The target was a Kazal-like domain-containing protein from jawed vertebrates (Gnathostomata), possibly just one domain of it. Its site consisted mainly of a loop, with part of a neighbouring helix, and the binder was an antibody Fv.

Target sequence: MKVTQSFLIAAIVAFIFTNMSKGININEETEQPACDKYILPGCARNYAPVCGTDGNTYSNECLMCLEIKQRKVNIRITKHAECNR

Starting design: VH: QVQLQQSGPRLVRPSQTLSLTCAISGDSVSSSYTYWSWIRQSPSRGLEWLGRTVYDEKWLNDYAVSVKSRITVNPDTSRNQFTLQLNSVTPEDTALYYCARTEIDRETFYLTGIRYWGQGTLVTVSS VL: QSALTQPASVSGSPGQSITISCTGTSSDVGELDDANWYQQHPDKAPKVLLYEVSKRASGVSSRFSGSKSGNTASLTISGLQAEDQADYHCSSFTSSYPWVFGGGTKLTVL

A model of the two together, with the target as the first chain:
């Protein structure tokens, strides 16, 4: 049915357009680390793992922030756990 | 091998600026992954961290909230030393002042304990 | 208003074991994963004994050991000796609060 396929495509396009126009909804799946709260370089050794958008597990948010600063890259948090969890 | 030698006045009047110097031997003040700190000790408050400087692509300074409005820690690479300036002192600033050095573990990036301390300078703030 | 609480004094006889506690009083110090211990003799600067709860600094006797449980870190001195008579300071840090210290504990060896 031509009408049903057109509605599906229109719905997909509307969904993409709505999320692009709001921007922040797409970012709900990743989180900016709160790097301004850390006194870098040097981190506490607490184990509170985060998974980065770079695919790496960081033992805590401070270590991710240190990597961001040292490599001058934008790494976001995909989840507050090891990447393989 | 690393040694920290302090100097500066032992008596400062209220409202003036307390200035102390910590000369470094066996290391460079600009060494990477190394914190240069000031800590003071008084009978009423015990040991109290005041602030630090560290070189990480540029000089970074961090200060304790209790003194943040009055303190400056300055590195001096030409003399291989770092200084404490504490403005507008009161008798509550009377204490034994230490400079100190801490390393960041280069492999883990965790802070280590404060391994190197200066000899201490007793500063009295009174009229 | 110390963020870390220590007993003001403890005492022991030569050969005994003693334990000094250090308890976090606020959420900012957490569970003391970075507890450090310093020994300070009269008129001397503090000397680091332990860092990362239980790791001994270079040259520190194995008579000094550390542990933690919850928000309390402990320094244990076994085989107490006269030269152990000193002040003992605990400290901790987070990346937001680089060094906080306890009020100190005076150890007397009787």
């Amino acid at each position: 049915m031509k009408v049903t396929q057109s509605f599906l495509i229109a719905a997909i396009v509307a969904f993409i357009f709505t999320n692009m126009s709001k921007g922040i909804n797409i970012n709900e799946e990743t989180e900016q680390p709160a790097c301004d709260k850390y006194i870098l370089p040097g981190c506490a050794r607490n184990y509170a793992p985060v998974c980065g958008t770079d695919g790496n597990t960081y033992s805590n948010e401070c270590l991710m922030c240190l990597e961001i600063k040292q490599r001058k890259v934008n790494i976001r948090i995909t989840k507050h756990a090891e990447c393989n969890r | 091998q690393v040694q920290l030698q302090q100097s500066g006045p032992r008596l400062v009047r209220p409202s003036q600026t307390l200035s102390l110097t910590c000369a470094i031997s066996g290391d460079s003040v600009s060494s990477s992954y190394t914190y240069w700190s000031w800590i003071r000790q008084s009978p009423s408050r015990g040991l109290e961290w005041l602030g630090r400087t560290v070189y990480d692509e540029k000089w970074l300074n961090d200060y304790a909230v209790s003194v943040k409005s009055r303190i400056t820690v300055n590195p001096d690479t030409s003399r291989n030393q770092f200084t404490l300036q504490l403005n507008s002192v009161t008798p509550e600033d009377t204490a034994l002042y230490y400079c100190a050095r801490t390393e960041i573990d280069r492999e883990t990036f965790y802070l280590t304990g404060i391994r190197y301390w200066g000899q201490g300078t007793l500063v009295t703030v009174s009229s | 208003q110390s963020a870390l609480t220590q007993p003001a004094s403890v005492s022991g006889s030569p050969g005994q074991s003693i334990t000094i506690s250090c308890t976090g009083t606020s959420s900012d110090v957490g569970e003391l994963d970075d507890a450090n211990w310093y020994q300070q003799h009269p008129d001397k600067a503090p000397k680091v004994l332990l860092y990362e709860v239980s790791k001994r600094a270079s040259g520190v006797s194995s008579r000094f050991s550390g542990s933690k449980s919850g928000n309390t870190a402990s320094l244990t001195i076994s085989g107490l000796q006269a030269e152990d008579q000193a002040d003992y300071h605990c400290s901790s840090f987070t990346s937001s609060y680089p060094w906080v210290f306890g009020g100190g504990t005076k150890l007397t060896v009787l």

All complexes were modelled, and every binding outcome was predicted from those models, not measured. Binder residues are marked HC (heavy chain) or LC (light chain), and unmarked residues are the target's. Numbering runs sequentially along each chain.

The first variant combined HC D56I with LC S95G and was predicted to bind more weakly than the start. HC D56 had rested against the target's P41, while LC S95 had grazed K37, Y38, I39 and A44. The variant could not be placed reliably on the target, so its contacts were unknown, and neither mutation could be blamed alone.

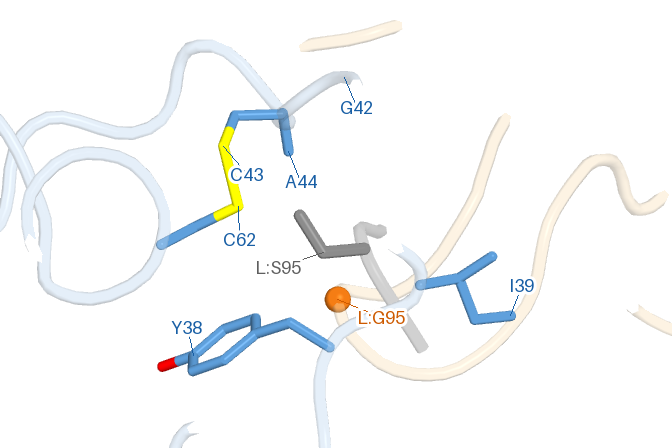
LC S95G overlaid on the earlier pose near target Y38, I39 and A44, with the old side chain gray, the new one orange and target residues blue. Only one of the repeated predictions is pictured each time, with dashes for its possible hydrogen bonds; only those that persist from model to model count as bonds in the text.

LC P98G, also made from the start, was predicted to bind more tightly and became the best design so far. The proline had leaned on I39, whereas glycine made no lasting contact. Elsewhere, HC L60 picked up I39, HC Y33 replaced HC Y35 against P41, and LC D34 lost its hydrogen bond to the R45 backbone. A more flexible CDR-L3 may have let the binder settle differently on the loop.

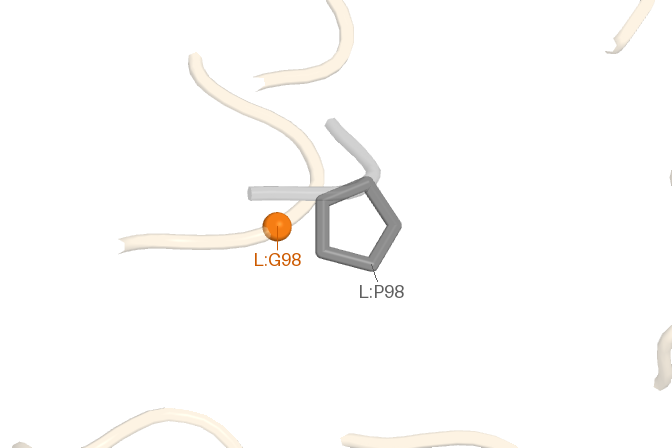
LC P98G, with the earlier binder overlaid on the variant's pose and no target residue near enough to draw.

With HC Y110G, the binder was predicted to bind more weakly than the best design so far. This CDR-H3 tyrosine had lain against C43, R45 and L63, spanning loop and helix. Glycine only brushed C43 and R45, so the cost probably came from losing the surface that the ring had covered.

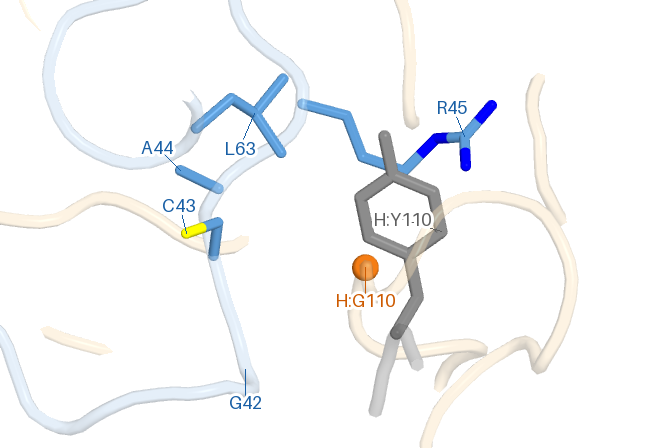
HC Y110G beside target C43, A44, R45 and L63.

The HC I104F variant was predicted to bind more weakly and was set aside. Both isoleucine and phenylalanine sat against P41 from this CDR-H3 position, so the contacts did not explain the difference.

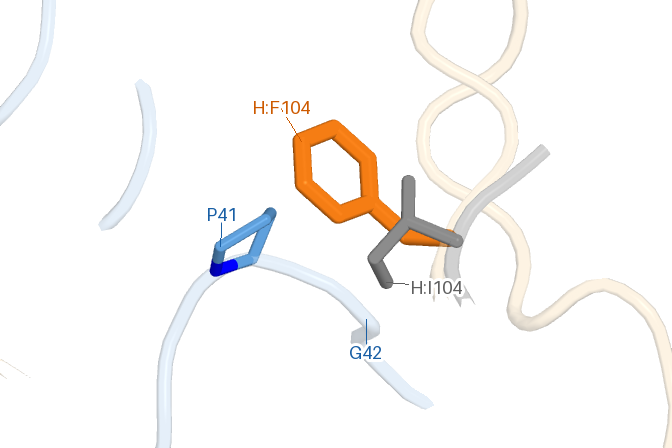
HC I104F with target P41 and G42.

HC Y35M, in CDR-H1, was predicted to bind more weakly. Tyrosine had by then only skimmed I39, L40 and P41, and methionine was similarly peripheral to I39, P41 and G42. The flexible side chain added no firm packing, but these faint contacts offered no clear cause for the loss.

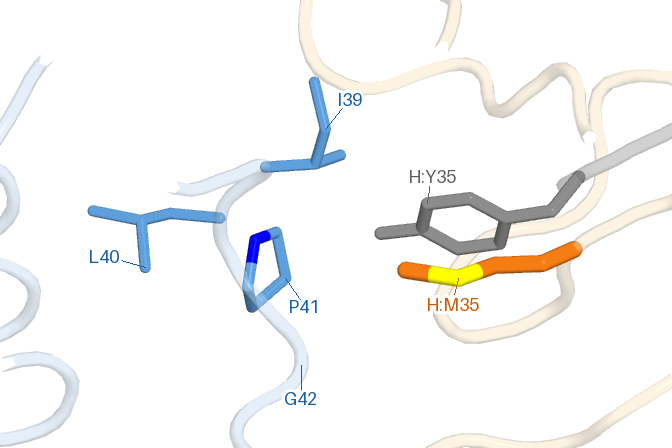
HC Y35M near target I39, L40, P41 and G42.

A variant pairing HC Y35I with HC V54I was predicted to bind more tightly, and both mutations were carried forward alongside LC P98G. HC I35 had no persistent target contact, giving up the tyrosine's light touches. In CDR-H2, HC V54 had grazed only I39, while the longer HC I54 also reached P41, and HC R52 gained packing against I39. A better fit around these nonpolar target residues was a plausible cause, though the two mutations' contributions could not be separated.

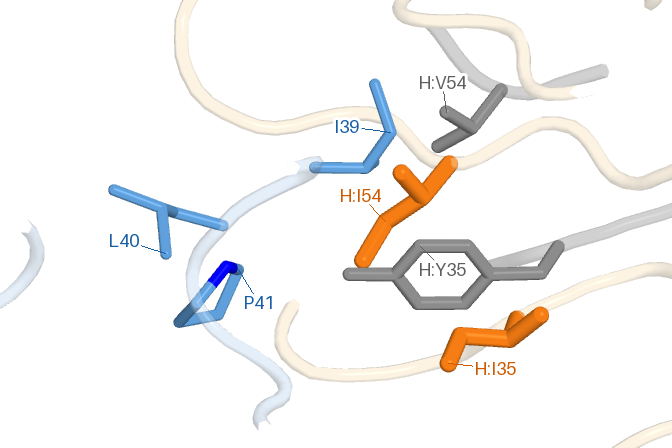
HC Y35I and HC V54I with target I39, L40 and P41.

LC S95V was predicted to bind about as tightly as the best design so far and was not kept. Serine had packed against Y38, whereas valine made glancing contacts with K37, Y38, A44 and N46. The extra nonpolar surface apparently found no snug place to sit.

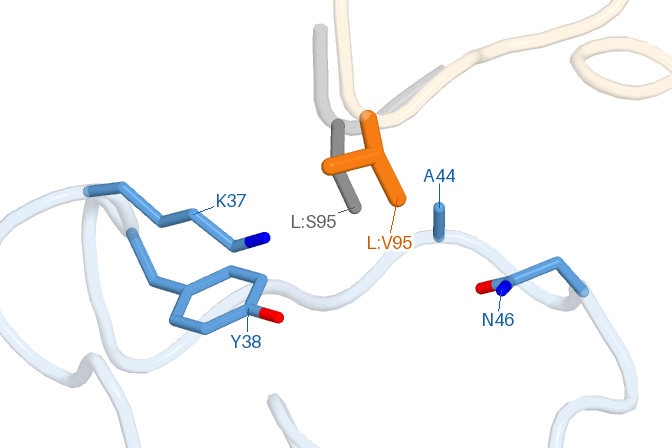
LC S95V among target K37, Y38, A44 and N46.

With HC L111V, the design was predicted to bind more tightly, making it the new best design so far. Both side chains lay against G42, but valine also made a backbone-to-backbone hydrogen bond with C43. Leucine had made that bond in the starting design, though not in this variant's parent. The shorter, beta-branched valine favors an extended backbone and may have helped hold CDR-H3 in register with the target loop.

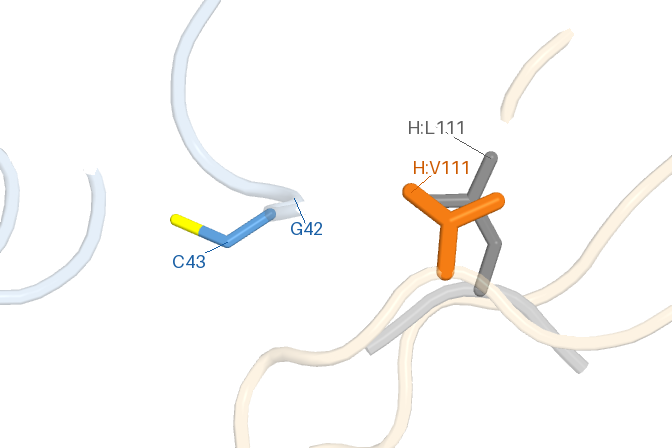
HC L111V next to target G42 and C43.

LC F93Y left predicted binding essentially unchanged and was not adopted. Either ring rested on C43 and A44. Elsewhere, HC W49 gained packing against I39, and HC R52 formed hydrogen bonds to the L40 and P41 backbones. In exchange, HC Y33 lost its packing with P41, HC L60 its packing with I39, and HC D56 its salt bridge to K69. These gains and losses may have cancelled.

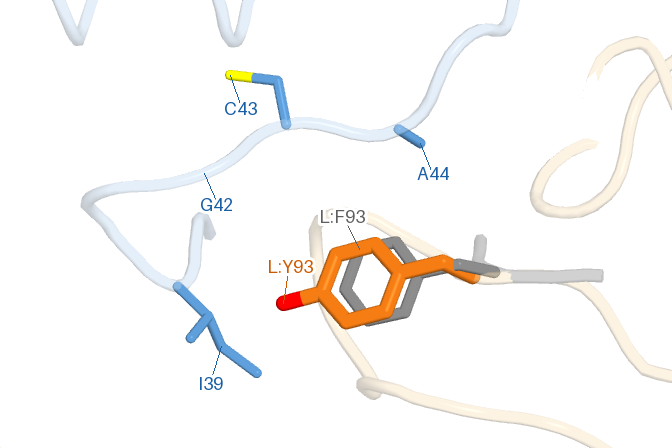
LC F93Y with target I39, G42, C43 and A44.

The LC D33H variant was predicted to bind about equally well, so aspartate stayed. Histidine kept this CDR-L1 position's contact with R45 and added one with N46. Neither the negative charge nor the extra reach seemed decisive here.

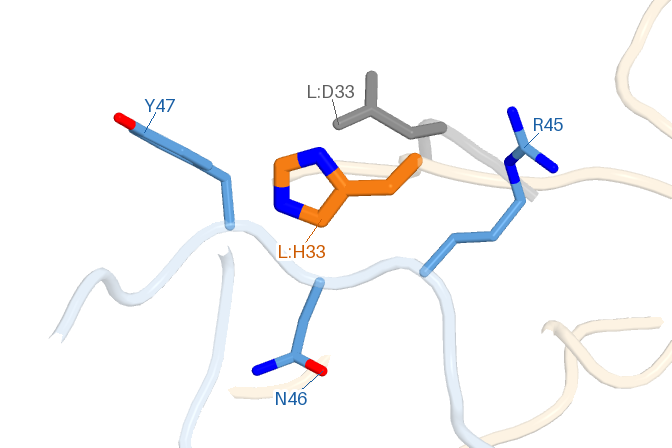
LC D33H near target R45, N46 and Y47.

For HC F109Y, predicted binding was about level with the best design so far, and phenylalanine was retained. Both residues paired their backbone with that of C43 and lay against L66 on the helix. Tyrosine also reached Q70, apparently adding little to what the ring and backbone already supplied.

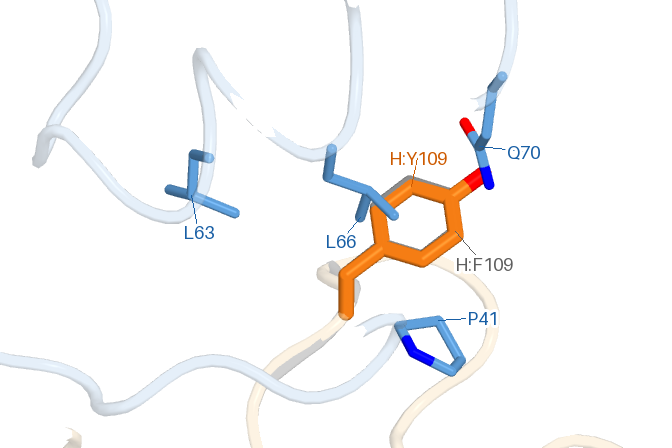
HC F109Y with target P41, L63, L66 and Q70.

LC F93M was predicted to bind more weakly. Phenylalanine had covered both C43 and A44, but methionine held only A44. Packing was also lost between HC I54 and P41, HC L60 and I39, and HC Y110 and L63. LC D33 and LC D34 gained hydrogen bonds to R45, and LC D34 met A44, but these seemed not to compensate. A flat, rigid ring probably supported the wider interface better than a flexible chain did.

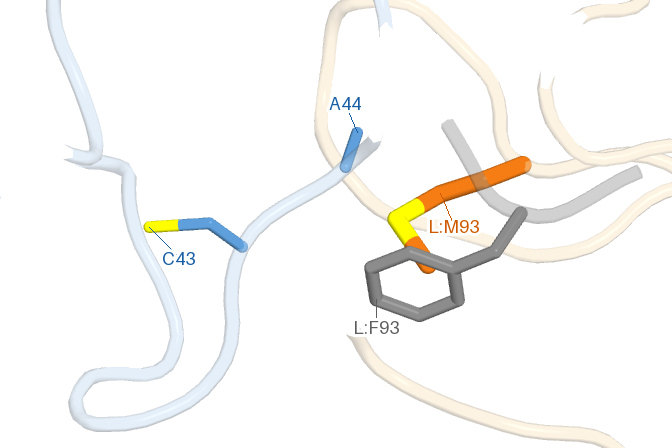
LC F93M beside target C43 and A44.

The combination of HC Y110V and LC S95V was predicted to bind far more weakly. HC Y110 had contacted C43, A44, R45 and L63, of which valine retained only R45. LC V95 sat against N46 where serine had met Y38. HC R52 lost its packing with I39, while the LC D33 backbone gained a hydrogen bond to R45. Because LC S95V alone had been neutral in an earlier design, the missing tyrosine was the likelier cause, although a joint effect could not be excluded.

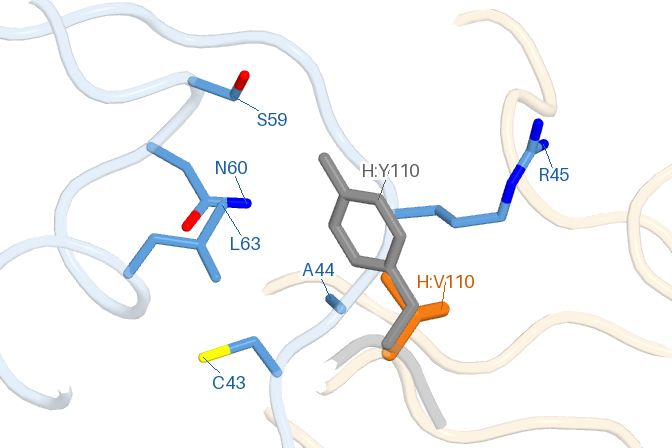
HC Y110V with target C43, A44, R45, S59, N60 and L63.

HC V111N gave a variant predicted to bind much more weakly. Asparagine still lay against G42, but the backbone hydrogen bond with C43 was gone. Like leucine, asparagine lacks beta-branching and may have held the backbone less well, and its polar amide was probably also costly to bury.

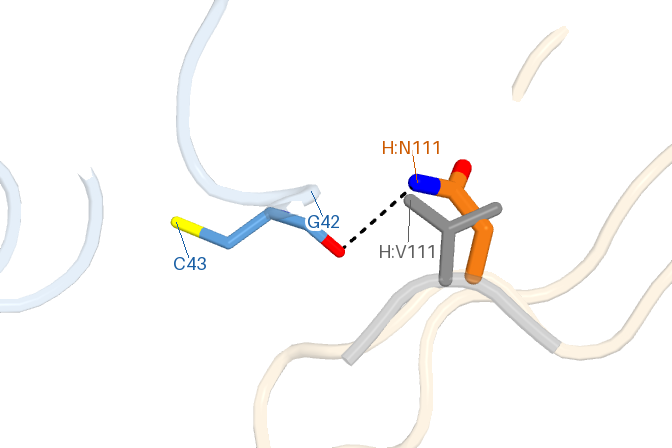
HC V111N next to target G42 and C43.

With LC F93G, the binder was predicted to bind far more weakly. The ring's packing against C43 and A44 disappeared, and glycine made no stable contact in its place. LC S95 also lost its hold on Y38, while the LC D33 backbone gained a hydrogen bond to R45. The loss was larger than with methionine, consistent with a need for a side chain that filled this space.

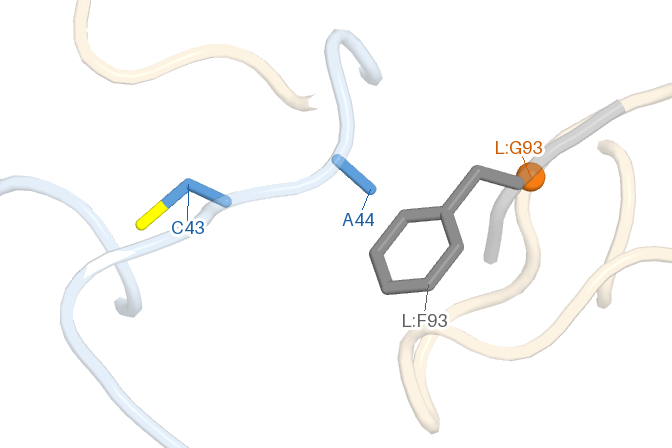
LC F93G beside target C43 and A44.

The best design overall carried LC P98G, HC Y35I, HC V54I and HC L111V. It was predicted to bind far more tightly than the start, and its interface was modelled with confidence.

Final design: VH: QVQLQQSGPRLVRPSQTLSLTCAISGDSVSSSYTIWSWIRQSPSRGLEWLGRTIYDEKWLNDYAVSVKSRITVNPDTSRNQFTLQLNSVTPEDTALYYCARTEIDRETFYVTGIRYWGQGTLVTVSS VL: QSALTQPASVSGSPGQSITISCTGTSSDVGELDDANWYQQHPDKAPKVLLYEVSKRASGVSSRFSGSKSGNTASLTISGLQAEDQADYHCSSFTSSYGWVFGGGTKLTVL

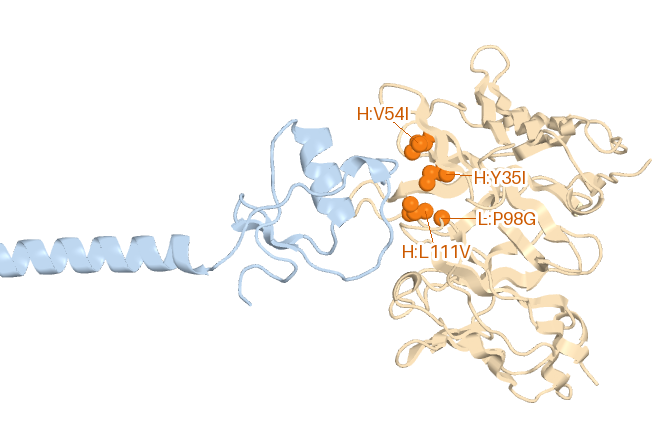
The whole final complex, with the target pale blue, the binder pale orange and the side chains that differ from the start as orange spheres.

Taken together, the predictions favored a binder that paired its backbone with the target's C43 and surrounded that stretch of loop with aromatic rings. HC F109 and HC V111 supplied the backbone hydrogen bonds, with valine preferred over leucine at HC 111. Tyrosine at HC 110 bridged the loop and L63. Either phenylalanine or tyrosine served at HC 109, against L66, and at LC 93, against C43 and A44.

Around this core, HC R52, HC L60 and HC D62 covered I39, while HC Y33, HC I54, HC D56 and HC I104 enclosed P41. Salt bridges joined LC E52 to R45 and HC D56 to K69, though neither was tested alone. The predictions also favored glycine over proline at LC 98 and the isoleucine pair at HC 35 and HC 54, whereas extra reach toward N46 or Q70 brought no clear gain. They disfavored methionine at HC 35 or LC 93 and phenylalanine at HC 104. Above all, they argued against stripping the ring from HC 110 or LC 93, and against a polar asparagine at HC 111.